Client: My target is an acetamidase, with this sequence: MHRIHKEHIIYAMSPENNPCIEVEIGSRLVFETYDCFENQIDSEDVVFQELDWNRINPATGPVHIKGAEPGDILVVTIEKIKIAEQGVLTTGANLGVMGDELNENTVKIVPIHNGHVSFSNELQIPINPMIGVIGTAPKEESISCGTPHDHGGNMDCKEIKEGTTLLLPVNVPGALLALGDLHAAMGDGEIGVSGVEVAGEVTVTVQTIKGKKWPLPLAIQKEKIMTIASEKLLDDAANRAVRNMVTFLHEELEVSKADATLLLSAAGNLKICQVVDPLKTARMELGREYVEKLGFSLNEFHIK
My starting design is a 78-residue helical minibinder: SRLLEIDKEIQGLKFDAARMNRELRASPDGKGLIHLPLVDADPDADRDELGRRAYAEMTQELEDTEARIAALEAERDQ

Structure prediction before any mutation:
């Protein structure tokens, strides 16, 4: 088991990043993470405008995975997410969906205990810990950790959580896996600009799949499979998430595009991950039983 | 009031400027700033040139934003 300390910080996912560690395929990794403000907000007295805005969206890593080659699929099994006992919610003027109607920044420090976020004396929100930023190095681009794309990045997809297997492209030798931006809870859309931002640590196991050209990112849980897409416009992200799922069903499971479309129209769920980052992220979900009945053999790909 | 609206606008512009600074720093060749819709993707496009253009456009947007902040601060201080 390899521990990646939170001091190994990147702010962009890039083919030119120097890895902090090399590991073998099959390794178990524990990533320590700052929150997305690099822990700068520790009380409601912090002056939001006086933060060091160069230290936003730190990710921990990157990790070089020996034997991961360009064209491979990196299989990331998310085994455990531990979160701190205090989180941060923020919104304000020009932040999030309501930024044009908000006049001041609001910072809310929320305790987390007994499996709940204490939003107020009256409102307790069940935790659903997730990873906001997770990705591999792009092939030839350097992309801010605040921006999602096909490499993953800042997808803010609440389904990327304990029990999820996330499939990411290997674009460069060793993949260069990095992650951060944990949330104790987040609603689809991330509409205020933040989830409940927390520091913590993530335990993953890494594997590769060779010889498959599935649309990525792809996430698989006990109950469902999801394609994830990020585009400048939400409508384009939504359409690409659907097209990617149709492509997967058609090419891997030999379902006609028409039948795949009908199946998704009848039984799928098209959902928004977030609408507040430079690219918007959507996901297309389908019950896992459907792909299993169509012959998808999860065990042969290291997917539980 | 006009003063409250000025303060709100300045703060929002400062957040935009900070975001643009982080994005420019993250992608010096601008390739990480190319955000083309899937249907408009051109496999023959010169990505080096698209990157340089994206970087120049965001640099100009940042300069315009900073100029707007300065103008609003001057108005507020009168």
Where does it sit?

Consultant: Mostly on loops. Its first helix runs past the target's D100, Q49 and W53 toward S142, while later residues reach E140, E141 and L279. Every structure and outcome here is computed rather than measured.

Client: Binder D29, in a loop, only grazes the target's E140. Is D29N likely to harm binding?

Consultant: Yes, it is predicted to be harmful. N29 still grazes E140, and binder R25 stops packing against the target's N54. The contacts don't explain why removing a charge near a like charge should hurt. The starting design remains the current lead.

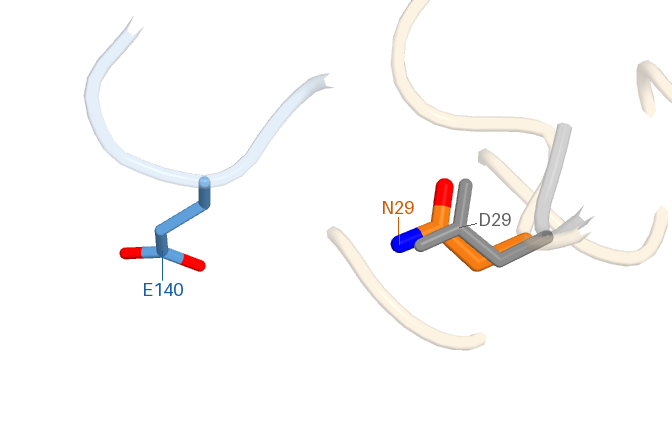
D29N beside E140, with the old side chain gray, the new one orange and target residues blue. Each close-up shows one of several predicted models, with close polar atoms joined by dashes; a bond that most other predictions lack is treated as absent in the text.

Client: Binder S27 hydrogen-bonds to the backbone of the target's S142, and H35 in helix 2 rests on its L279. Is the S27K, H35A variant a stronger binder than the current lead?

Consultant: No, it is predicted to be far weaker, with no reliable pose. Losing serine's short hydrogen-bonding group or histidine's ring could be responsible.

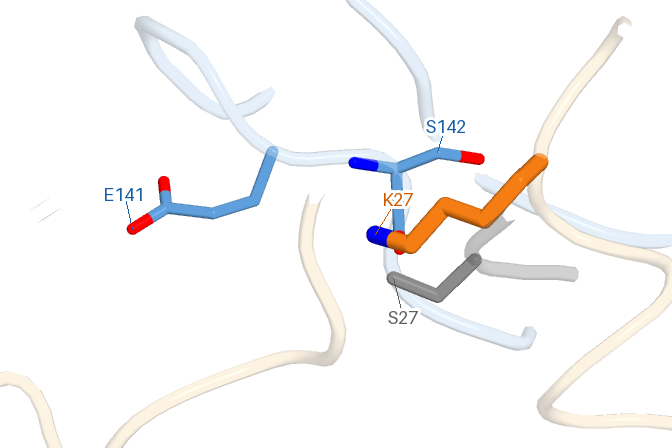
S27K with the target's E141 and S142.

Client: Binder P37, in helix 2, just brushes the target's E231 and D236. Could P37M cost the binder some grip?

Consultant: No, the modelled grip tightens, and this becomes the current lead. M37 makes no lasting contact itself, but binder H35 moves from L279 to the target's H149, and L36 gains packing on P278 and a backbone hydrogen bond to K232. Removing the rigid proline may let this segment settle differently.

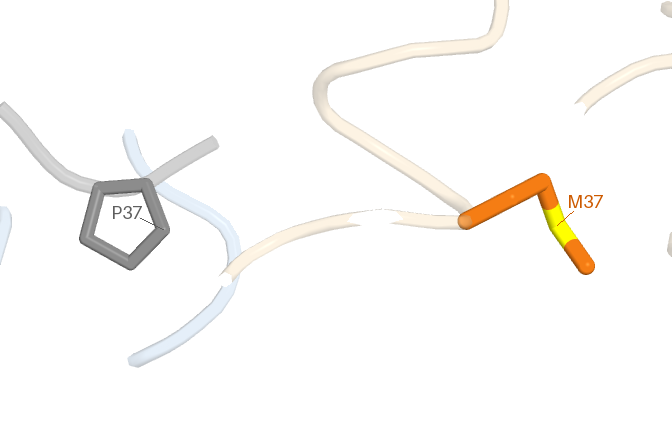
P37M, with the old binder overlaid on the new pose and no target residue near enough to draw.

Client: Binder G12 skims the target's N94, F15 lies against F48, Q49, W53, L95 and N105, and K31 leans on E141. Tighter or looser after G12L, F15S and K31N?

Consultant: Much looser in the prediction, and the pose is uncertain. I suspect serine cannot fill the largely hydrophobic space of F15, but the other replacements may contribute.

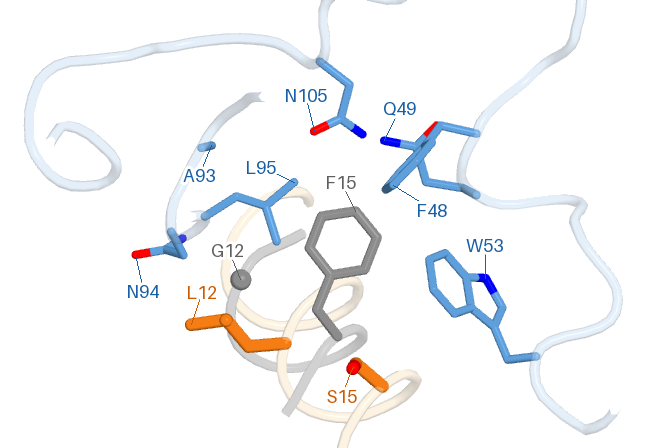
F15S and G12L with the target's F48, Q49, W53, A93, N94, L95 and N105.

Client: Take binder K31 alone, in helix 2 against the target's E141. Is K31E likely to be harmful?

Consultant: Yes, likely very harmful. E31 still touches E141 but brings a negative charge close to the target's E140. Repulsion from this acidic loop is the probable cause.

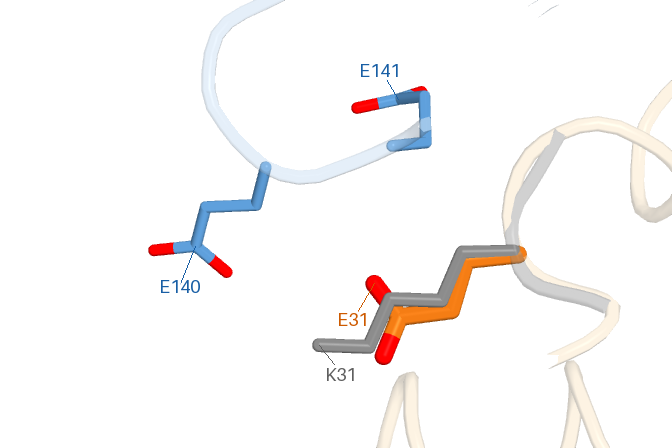
K31E with the target's E140 and E141.

Client: Binder A26 ends helix 1, touching the target's S144 and bonding through its backbone to S142. D29 grazes E140, and H35 hydrogen-bonds to H149. Does A26L with D29T and H35N bind more strongly?

Consultant: No, it is expected to be weaker. L26 keeps its contacts and adds the target's Y11 and A12, while binder R22 gains a bond to the I56 backbone. However, T29 has no stable partner, N35 touches H149 without the hydrogen bond, and binder E23 loses its bond to T147. Those polar losses may outweigh the added packing.

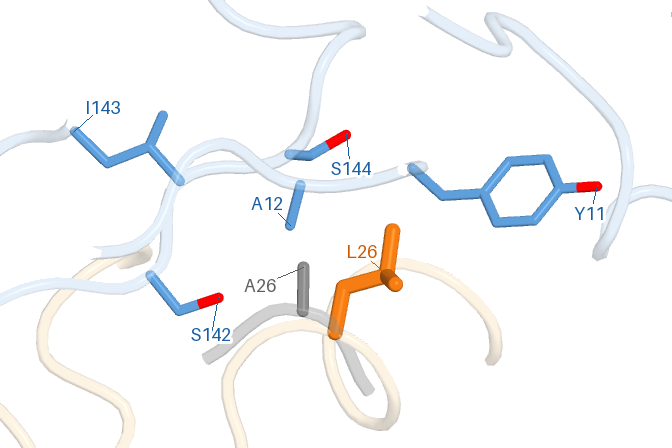
A26L with the target's Y11, A12, S142, I143 and S144.

Client: Binder A18 sits on the target's W53, R19 hardly reaches P278, and R47 in helix 3 forms a salt bridge with E141. Could A18P, R19V and R47A cost some grip?

Consultant: Yes, the computed grip loosens greatly. P18 still meets W53, but V19 and A47 hold nothing, and binder R22 loses W53. Proline may distort helix 1, and the salt bridge is gone, so the blame can't be assigned to one replacement.

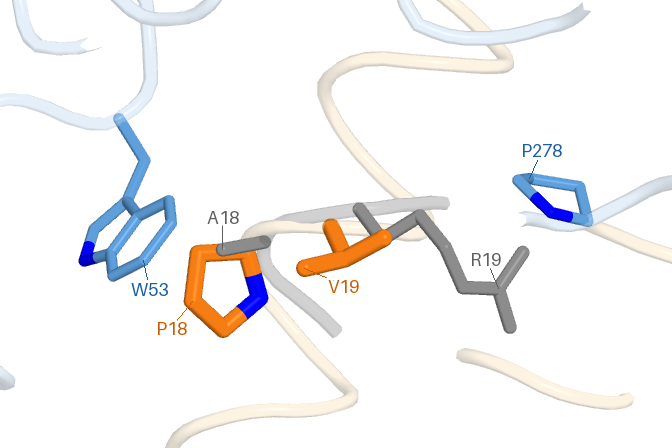
A18P and R19V with the target's W53 and P278.

Client: And changing only binder A18, against that tryptophan? Tighter or looser after A18K?

Consultant: Far looser, by prediction. K18 touches W53 and bonds to the backbone of the target's Q49, yet binder R22 again loses its hydrogen bond to the W53 backbone. Alanine probably suits this spot by being both small and helix-friendly.

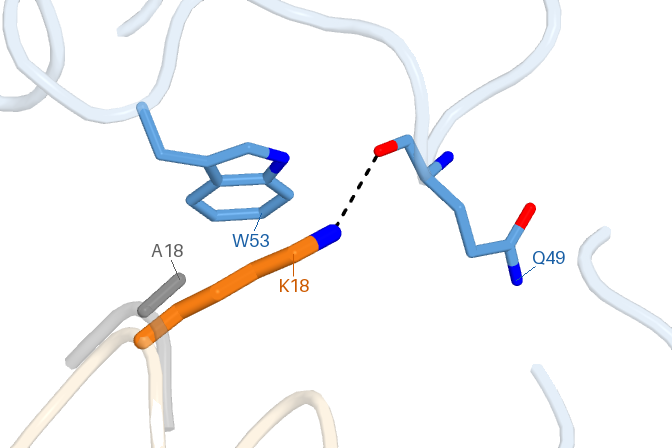
A18K with the target's Q49 and W53.

Client: Binder K8 hydrogen-bonds to the backbone of the target's D100 and L102, E23 bonds to T147, and A26 nestles by S142 and S144. Are K8F, E23K and A26V likely to be harmful?

Consultant: Yes, likely severely so, and no dependable pose emerges. Phenylalanine cannot donate lysine's hydrogen bonds, position 23 reverses charge, and valine adds branching near the target. Any of these could matter.

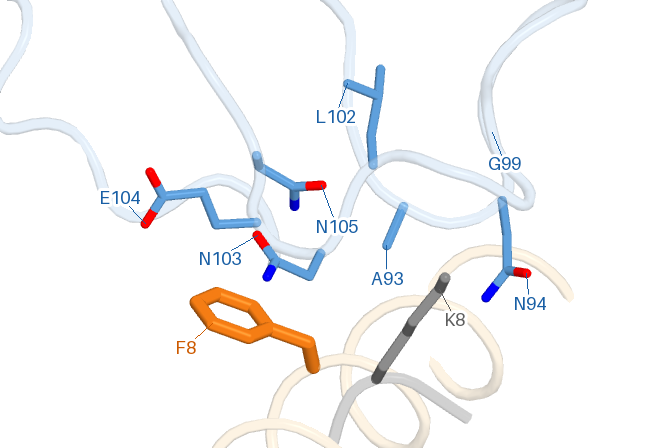
K8F with the target's A93, N94, G99, L102, N103, E104 and N105.

Client: In helix 1, binder Q11 hydrogen-bonds to the target's Q49 and N105, while K14 has no regular partner. Is the Q11N, K14E variant stronger than the current lead?

Consultant: Yes, it is predicted to be stronger and takes over as the current lead. N11 keeps both bonds and adds one to the backbone of the target's A93, while E14 only brushes Q49. Binder L4 now meets N103, and R19 packs on P278. The shorter amide may fit better, though two things change together.

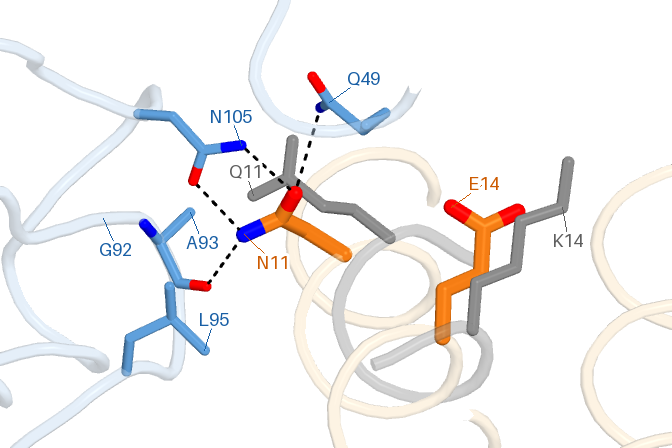
Q11N and K14E with the target's Q49, G92, A93, L95 and N105.

Client: Binder R19 now rests on the target's P278, loop residue V39 on K232, and E57 in helix 3 on nothing. Could R19Q, V39P and E57M cost some grip?

Consultant: No, the predicted grip tightens, making this the current lead. Q19 and P39 keep the same partners, and M57 stays out of contact. Proline might stiffen the loop, but the contacts leave the gain unexplained.

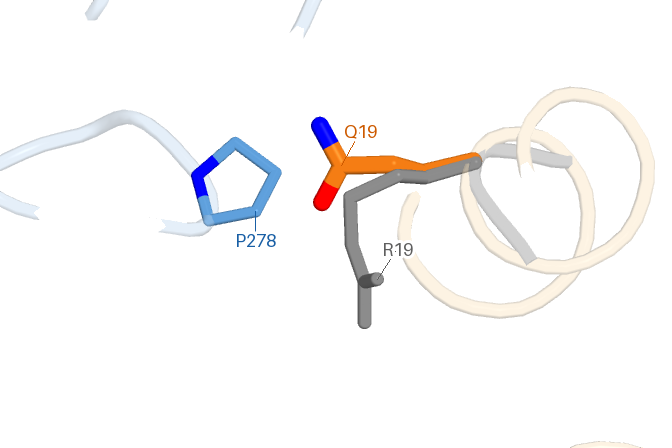
R19Q with the target's P278.

Client: Binder D7 makes no steady contact, and N11 bonds to the target's Q49, N105 and A93. Tighter or looser after D7E and N11Q?

Consultant: Looser, in the model. E7 finds no partner, and Q11 keeps Q49 and N105 but loses A93. Binder K8 gains packing on D100, but it and L4 leave N103, and Q19 leaves P278. This supports asparagine at 11, although D7E may play a part.

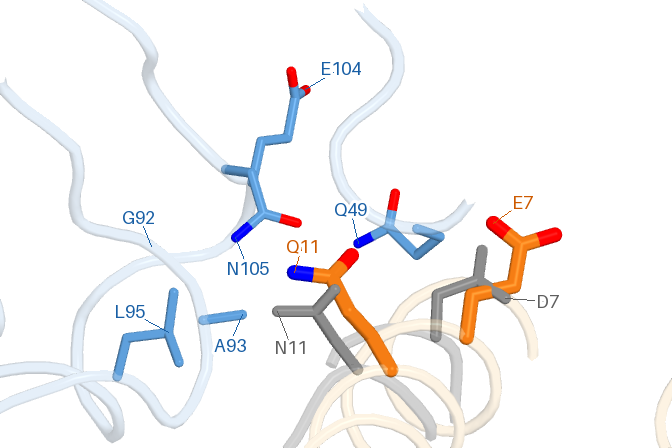
N11Q and D7E with the target's Q49, G92, A93, L95, E104 and N105.

Client: Binder E14 brushes the target's Q49, and M37 has no lasting contact. Are E14R and M37A likely to be harmful?

Consultant: No, likely neutral, so the current lead stays. Neither new residue holds the target. That suggests charge at 14 matters little, and that the earlier gain at 37 comes from removing proline.

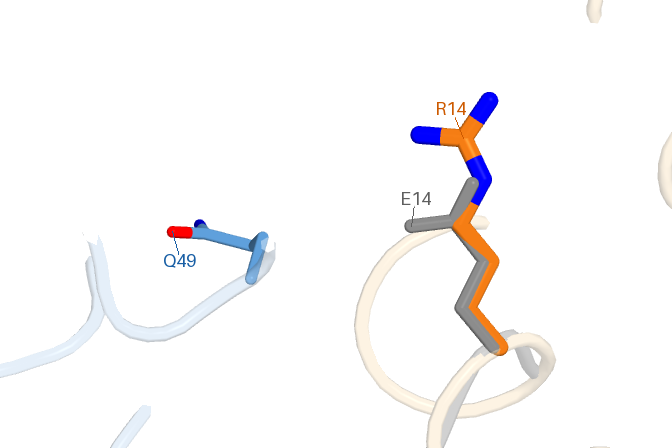
E14R with the target's Q49.

Client: Binder A26 contacts the target's S142 and S144, and G32 in helix 2 skims E141, S142 and I143. Is the A26G, G32A variant stronger?

Consultant: No, it is predicted to be much weaker and cannot be placed with confidence. Glycine may loosen the end of helix 1, or the added methyl at 32 may crowd the target's loop.

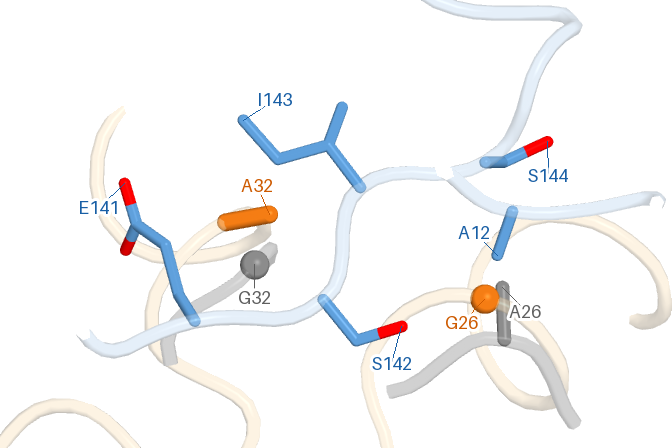
A26G and G32A with the target's A12, E141, S142, I143 and S144.

Client: Which design is best overall?

Consultant: The one carrying Q11N, K14E, R19Q, P37M, V39P and E57M. It has a confident modelled interface and is predicted to bind far better than the start. Its sequence is: SRLLEIDKEINGLEFDAAQMNRELRASPDGKGLIHLMLPDADPDADRDELGRRAYAMMTQELEDTEARIAALEAERDQ

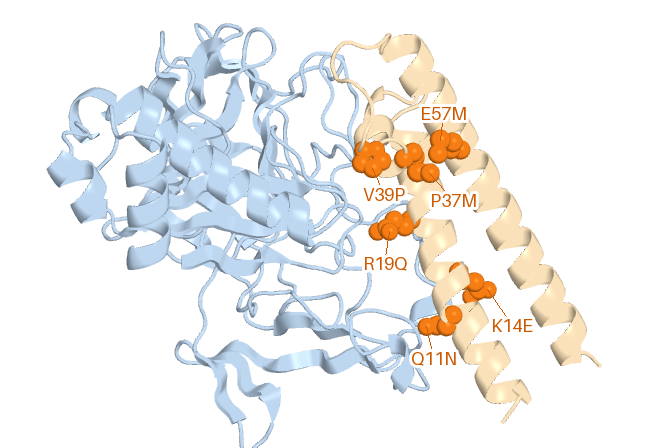
The final complex, with the target pale blue, the binder pale orange and side chains that differ from the start as orange spheres.

Client: So what does this target want from a binder?

Consultant: Along helix 1, the predictions favor hydrogen-bond donors and a short amide for the target's polar loops: K8 for the D100 and L102 backbone, and N11 for Q49, N105 and A93. Around the target's W53 they favor aromatic F15, small A18 and an R22 that reaches its backbone. Binder E23 and R25 add bonds to T147 and N54.

For the target's loop from E140 to S144, they favor compact A26, S27 and G32, with positive K31 and R47. Binder H35, L36 and P39 complete the interface against H149, P278 and K232. Much of this rests on grouped replacements. The clearest things to avoid, each predicted from a single replacement, are lysine at 18, asparagine at 29, glutamate at 31 and proline at 37.